The binder covers a surface of the target, a bacterial DUF5615 domain-containing protein, that is built from several loops and the helices beside them and mixes basic side chains with exposed leucines and phenylalanines. Every structure here is a prediction, and every statement about binding is inferred from those predictions, with nothing measured.

Target sequence: MARLFADENFPLRVVEALRRLGHDVLTIADVGQAGRSLTDEAVLGLATADDRTVMTLNRKHFVRLHAAGLSHAGIIVCSLDLDFHEQAERIQAAIIAHTPLAGRLIRVNRPAIP

Starting binder, a minibinder of 78 residues: QSYEEQKKLLNKLVQAALQNPEFLEKYSDELEKAADEKNAMEDAQIAAGIDKDSADTDPMYKFLIKAAIAVADYLASQ

This is the structural model for those sequences.
């Protein structure tokens, strides 16, 4: 079981699938911030303050935040994948393979099509 | 003003549509191609160190536009 925080654009069906797998997943809406723009730094700060790994489709900006040396409880950057079940399974496998997640940036990408 | 406001509105629309299995099944080819384009554009930007986003360069915004067009087409066909 991992403590996760889903960024605003993260697919709700993937959140639901991860919850069924036993993970503790909060969304922006769950913490009462379904309002205006939070910066990526603010999203990372909220998750980190609650010891949660961020999950995001915004790979470019979160890769930059990690490279800048910000302290965090983990970042999972995902490519956009419409196979939500498979994406949840890949996230689960990545969590198992890379625990403990604190301070790590983990990439979960849709497999290339040959 | 709002490309950022439009992006939020489009995200809400597309998130709701992605909960609809009939829509996903009917438009899967178009949506998968758009997702591949978003991922490829983002990969290229990461490799080049490009950090700036605008309506013309935001890979997620471009995906959301294409997905919203698919939603509109689906609703028109109902």
């Amino acid at each position: 079981m991992a403590r996760l925080f889903a960024d605003e654009n993260f697919p709700l069906r993937v959140v639901e699938a991860l919850r069924r797998l036993g993970h503790d997943v909060l969304t922006i809406a769950d913490v009462g911030q379904a309002g205006r723009s939070l910066t990526d730094e603010a999203v990372l700060g909220l998750a980190t303050a609650d010891d949660r790994t961020v999950m995001t489709l915004n790979r470019k900006h979160f890769v930059r935040l990690h490279a800048a040396g910000l302290s965090h409880a983990g970042i999972i950057v995902c490519s956009l994948d419409l196979d939500f079940h498979e994406q949840a399974e890949r996230i689960q496998a990545a969590i198992i393979a890379h625990t403990p997640l604190a301070g790590r940036l983990i990439r979960v990408n849709r497999p290339a099509i040959p | 003003q709002s490309y950022e406001e439009q992006k939020k509105l489009l995200n809400k629309l597309v998130q709701a549509a992605l909960q609809n299995p009939e829509f996903l099944e009917k438009y899967s080819d178009e949506l998968e191609k758009a997702a591949d384009e978003k991922n490829a554009m983002e990969d290229a930007q990461i490799a080049a160190g490009i950090d700036k986003d605008s309506a013309d360069t935001d890979p997620m915004y471009k995906f959301l536009i294409k997905a919203a067009i698919a939603v509109a087409d689906y609703l028109a066909s109902q």

All changes are in the binder. Each mutant is built on and compared with the current lead, which is initially the starting design.

The p.Glu42Arg mutant is predicted to bind far more weakly than the current lead. In the lead, binder Glu42 on helix 2 forms a salt bridge with target Arg59 and hydrogen-bonds to the backbone of target Arg59 and Lys60. Arginine brings a positive charge to this basic site and cannot accept those hydrogen bonds, which probably explains why the mutant cannot be placed reliably on the target.

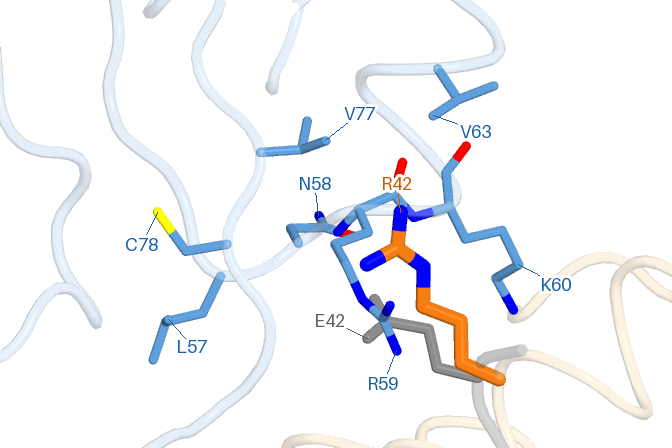
The p.Glu42Arg mutant laid onto the lead's pose near target Arg59 and Lys60, with the old side chain gray, the new one orange and target residues blue, as in all close-ups. The close-ups each come from a single predicted structure, whose polar contacts are dashed; some don't hold up in repeat predictions, and the text doesn't count them.

For p.Gln19Arg, the prediction is a probable wash. Binder Gln19 on helix 1 rests against target Arg13. Arginine keeps that contact and adds a salt bridge to target Glu16, but the attraction may be offset by the like charge of target Arg13. The lead is unchanged.

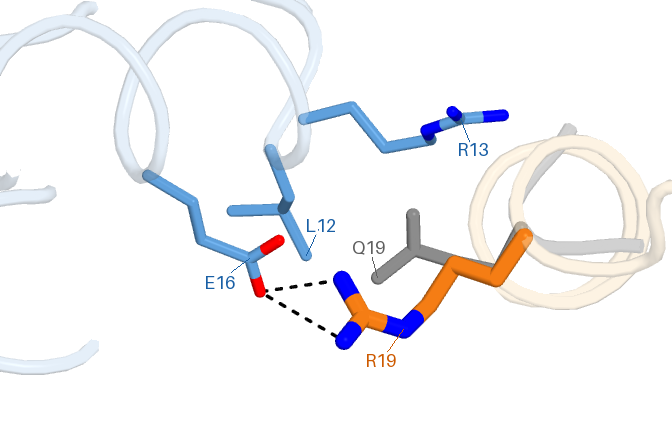
Position of p.Gln19Arg beside target Leu12, Arg13 and Glu16.

Mutant p.Leu31Val/p.Asp53Gln is predicted to be affinity-lowering. The smaller valine on helix 2 still reaches target Leu82. In the binder's loop, Asp53 has a salt bridge to target Lys60 and a hydrogen bond to target His61, whereas glutamine merely lies against the histidine. Binder Leu18 also loses its contacts with target Arg13 and Phe84. The missing charge pair is a plausible cause, although neither change is tested alone.

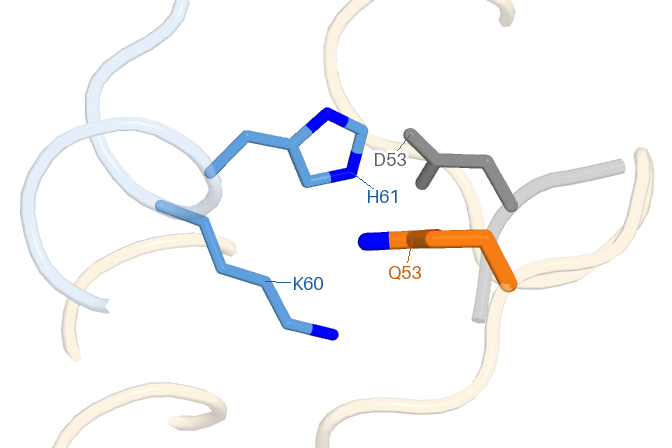
Position of p.Asp53Gln beside target Lys60 and His61.

Binding of p.Ile46Pro/p.Phe63Tyr is modelled as weaker than that of the current lead. Binder Ile46 lies along target Arg59 and Lys60, while proline only grazes the lysine and may distort helix 2. The salt bridges from binder Asp51 to target Arg64 and from binder Asp53 to target Lys60 disappear too. Tyrosine on helix 3 retains the phenylalanine's contact with target Leu80, so suspicion falls on the proline, without proof.

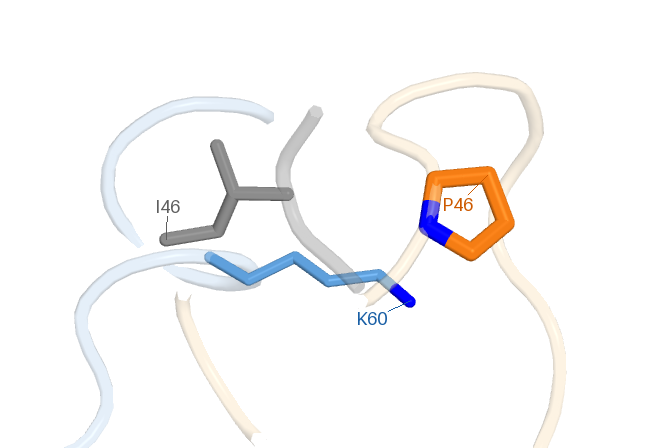
Position of p.Ile46Pro beside target Lys60, with the old binder laid onto the new pose.

With p.Glu42Arg/p.Met60Gln, the prediction is a probable large impairment. No dependable complex emerges. Glutamine replaces the helix 3 methionine that touches target Leu57, but the arginine has a similarly severe effect alone, so little can be learned about binder position 60.

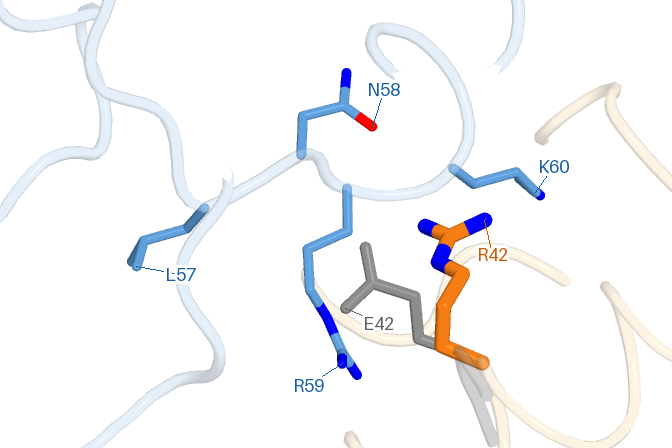
Position of p.Glu42Arg near target Leu57 to Lys60, with the double mutant laid onto the lead's pose.

Mutant p.Glu42Pro is computed to be strongly affinity-lowering. Proline makes only glancing contact with target Arg59 and supplies neither the glutamate's salt bridge nor its hydrogen bonds. Binder Lys38 also leaves target Leu80. The loss of the carboxylate is probably compounded by strain from a proline within a helix.

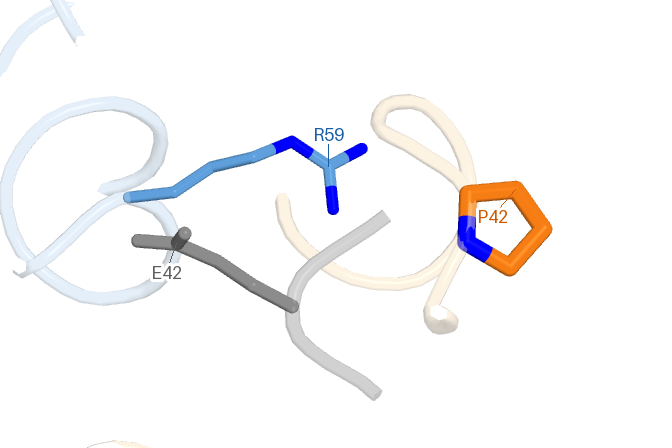
Position of p.Glu42Pro beside target Arg59, with the old binder laid onto the new pose.

The p.Leu18Thr mutant has predicted binding on par with that of the current lead. Like leucine, threonine on helix 1 touches target Phe84 and keeps the backbone-mediated hydrogen bond to target Arg13. A large hydrophobic side chain seems unnecessary here, but the change offers no gain and is not retained.

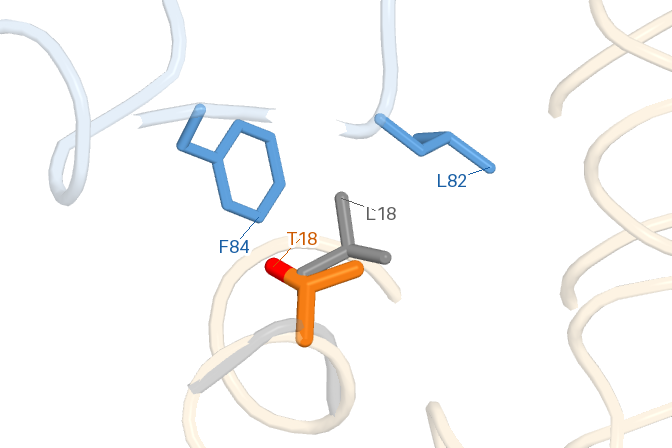
Position of p.Leu18Thr beside target Leu82 and Phe84.

The modelled effect of p.Glu5Asp is a probable wash. Neither glutamate nor aspartate at this early position in helix 1 engages the target consistently. Shortening the side chain while keeping its charge leaves the interface as it was, and the lead stays.

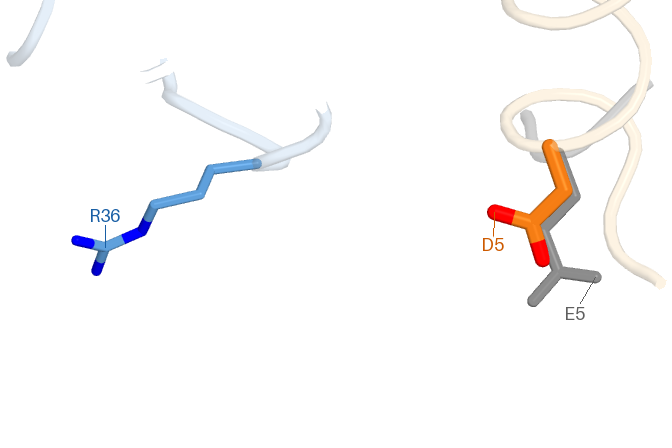
Position of p.Glu5Asp relative to target Arg36.

Mutant p.Gln15Met/p.Glu42Trp is predicted to lower affinity sharply. Binder Gln15 hydrogen-bonds to the backbone of target Phe10 and Leu12, whereas methionine only brushes target Asn9. Tryptophan lies against target Arg59 and Lys60 without any of the glutamate's polar bonds. Both changes trade hydrogen bonding for nonpolar contact, and the other results at position 42 suggest that losing the glutamate could suffice.

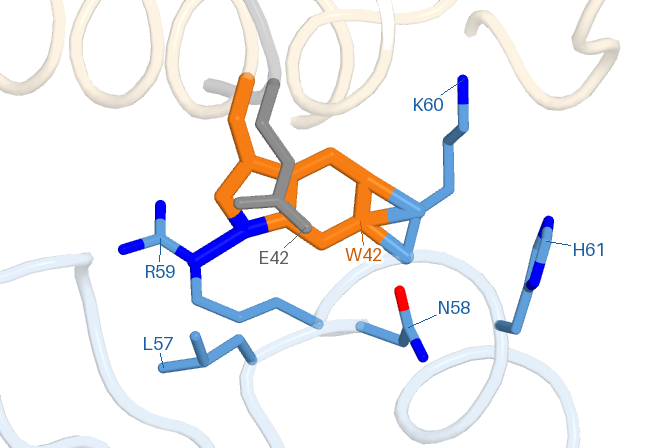
Position of p.Glu42Trp beside target Arg59, Lys60 and His61.

For p.Glu32Phe/p.Ile46Lys, computed binding is much weaker than that of the current lead. The mutant finds no convincing placement. In the lead, binder Glu32 on helix 2 just skims target Leu82 and Arg110, and binder Ile46 lies against target Arg59 and Lys60. Lysine is probably repelled by that basic pair, though the bulky phenylalanine may also contribute.

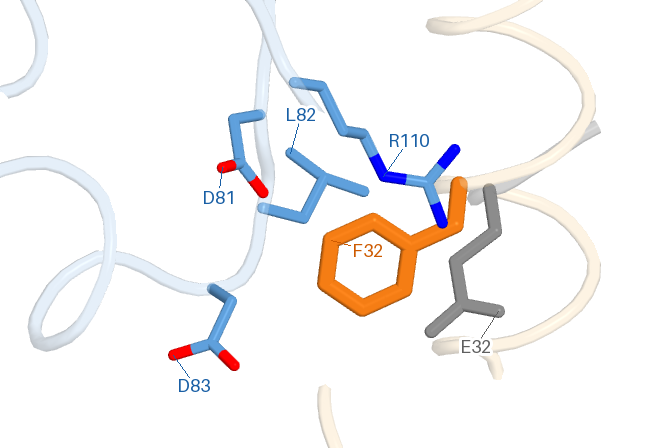
Position of p.Glu32Phe near target Leu82 and Arg110, with the mutant laid onto the lead's pose.

The prediction for p.Glu5Asp/p.Leu31Asp is a probable severe impairment. The binding mode becomes uncertain. Since p.Glu5Asp is neutral alone, the likely cause is the aspartate at position 31. It puts a charge where leucine meets target Leu82, a hydrophobic contact that valine is also able to make.

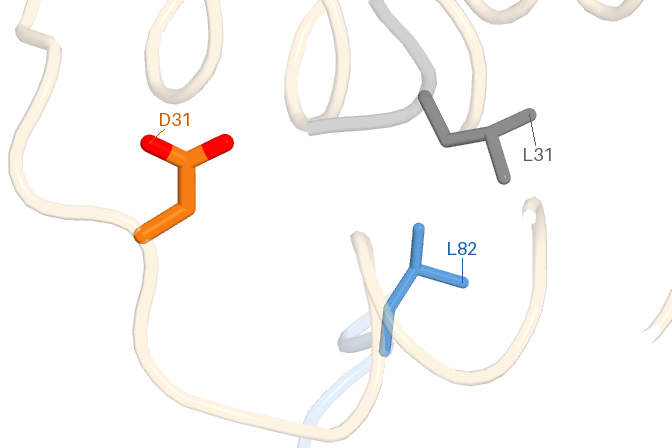
Position of p.Leu31Asp near target Leu82, with the mutant laid onto the lead's pose.

Mutant p.Glu42Gln is modelled as strongly affinity-lowering. Glutamine is nearly the same shape as glutamate and still forms hydrogen bonds, now to target Arg59 and the backbone of target Leu57. The salt bridge is gone, however, as are the contacts of binder Asn39 with the target Leu80 side chain and of binder Met60 with target Leu57. So large an effect from so conservative a change points to the negative charge itself.

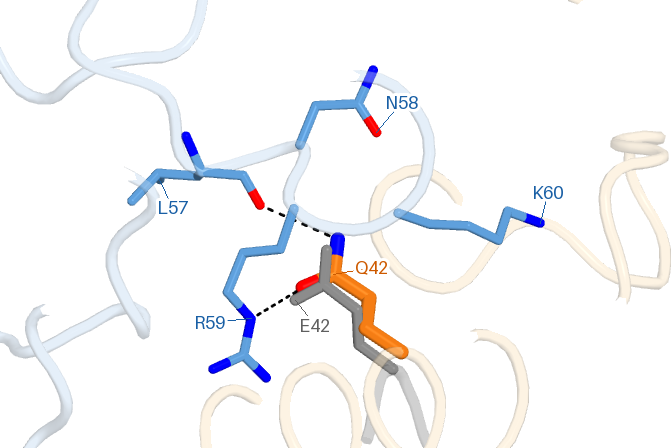
Position of p.Glu42Gln beside target Leu57 to Lys60.

Binding of p.Lys7Arg/p.Phe63Asp is expected to be far weaker than that of the current lead. The complex cannot be modelled with confidence. Binder Lys7 on helix 1 hardly reaches target Asn9, and arginine preserves its charge. Aspartate is the likelier cause, since it replaces an aromatic ring against target Leu80 and may also unsettle the binder's own core.

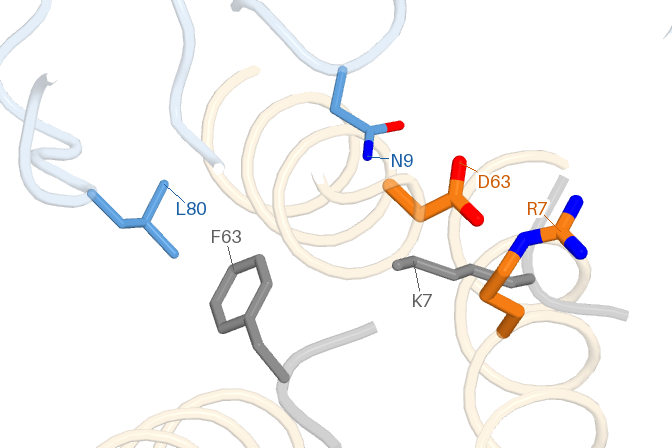
Positions of p.Lys7Arg and p.Phe63Asp near target Asn9 and Leu80, with the mutant laid onto the lead's pose.

For p.Asn39Glu/p.Asp51Gln, the computed result is a probable wash. Glutamate on helix 2 keeps the asparagine's hydrogen bond to the backbone of target Leu80, and adds a salt bridge to target Arg59 and a hydrogen bond to target Ser79. Glutamine in the loop still touches target Arg64 but gives up the aspartate's salt bridge to it. Gain and loss may cancel, and neither change is kept.

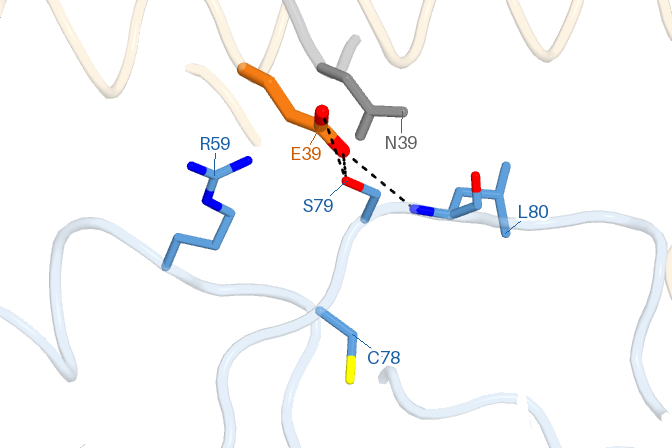
Position of p.Asn39Glu beside target Arg59, Ser79 and Leu80.

Mutant p.Pro21Glu is predicted to be affinity-enhancing. Binder Pro21, at the start of helix 2, has no lasting contact with the target. Glutamate reaches target Arg13 and forms a salt bridge, while binder Gln15 gains a hydrogen bond to the backbone of target Glu8. The benefit probably comes from giving the arginine an acidic partner at a previously idle position. This mutant becomes the current lead.

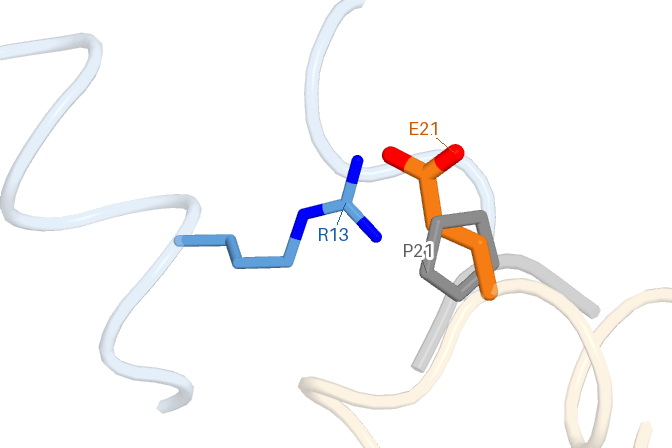
Position of p.Pro21Glu beside target Arg13.

Predicted binding of p.Asp51Thr/p.Phe63Met matches that of the current lead. In this lead, binder Asp51 touches target Arg64 without a salt bridge, and threonine does the same. Methionine takes over the phenylalanine's contact with target Leu80, suggesting that nonpolar character matters more here than an aromatic ring. The changes are not carried forward.

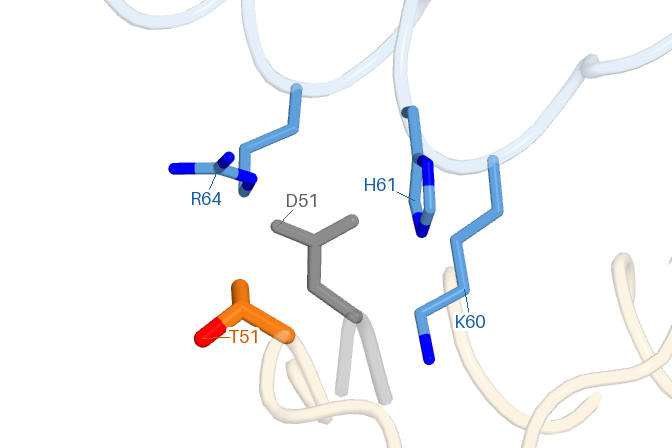
Position of p.Asp51Thr beside target Lys60, His61 and Arg64.

The p.Glu42Met change is modelled as a probable major impairment. Methionine is long enough to lie against target Arg59 and Lys60, but it replaces neither the salt bridge nor the hydrogen bonds to the target backbone. Binder Leu31 also loses touch with target Leu82. Filling the space is apparently not enough.

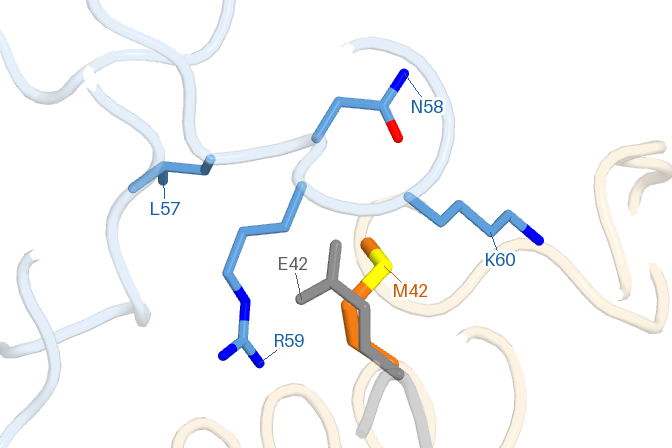
Position of p.Glu42Met beside target Leu57 to Lys60.

Mutant p.Glu42Ile is computed to lower affinity greatly. No trustworthy arrangement of the two proteins is found. The branched, nonpolar side chain has nothing to offer in place of the glutamate's bonds to target Arg59 and Lys60, consistent with a need for the carboxylate.

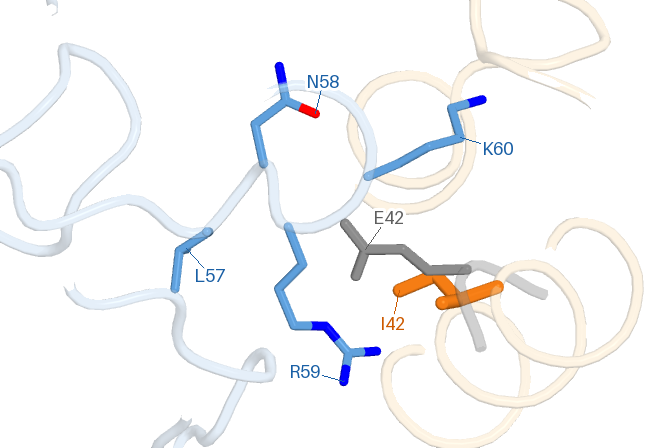
Position of p.Glu42Ile near target Leu57 to Lys60, with the mutant laid onto the lead's pose.

The p.Gln19Val/p.Glu32Gln mutant is predicted to bind more strongly than the current lead. Where binder Gln19 rests against target Arg13, valine hydrogen-bonds to it through its own backbone. Binder Glu32 forms a salt bridge with target Arg110 in this lead. Glutamine gives that up, but lies against target Leu82 and Arg110 and hydrogen-bonds to the Leu82 backbone. A neutral amide may suit this partly hydrophobic spot, although the credit cannot be divided between the changes. Both are retained.

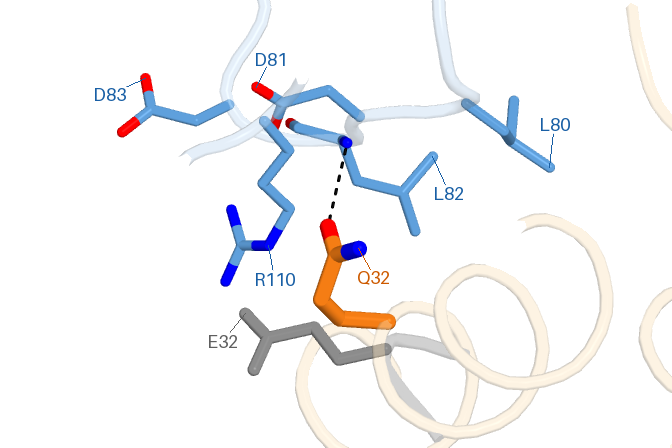
Position of p.Glu32Gln beside target Leu80, Leu82 and Arg110.

The best design overall is therefore p.Gln19Val/p.Pro21Glu/p.Glu32Gln. Its interface is modelled with confidence, and its predicted binding is far better than that of the starting design.

Final binder: QSYEEQKKLLNKLVQAALVNEEFLEKYSDELQKAADEKNAMEDAQIAAGIDKDSADTDPMYKFLIKAAIAVADYLASQ

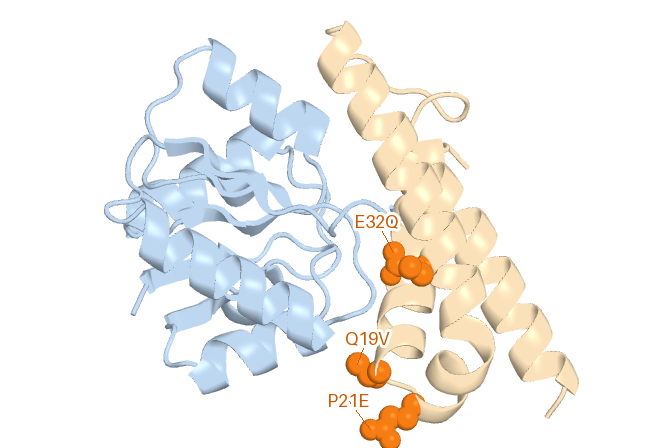
The whole final complex, with the target pale blue, the binder pale orange and the side chains that differ from the start shown as orange spheres.

The predictions favor, above all, glutamate at binder position 42, paired with target Arg59 and the backbone of target Arg59 and Lys60. Every replacement tried there is strongly disfavored, even glutamine. Around it, the best design sets Ile46 against that basic pair and directs Asp43, Asp53 and Asp51 at target Arg59, Lys60 and Arg64, respectively, with Asp51 appearing replaceable.

The target's exposed leucines appear to want nonpolar partners, with Leu31 against target Leu82 and Phe63, or perhaps methionine, against target Leu80. The predictions also favor Glu21 opposite target Arg13, and Val19 together with Gln32, while binder positions 5 and 18 tolerate the changes tried. They argue against positive charge facing target Arg59 and Lys60, proline within the contacting stretch of helix 2, and aspartate against the leucines, although the evidence at positions 31, 46 and 63 comes only from double mutants.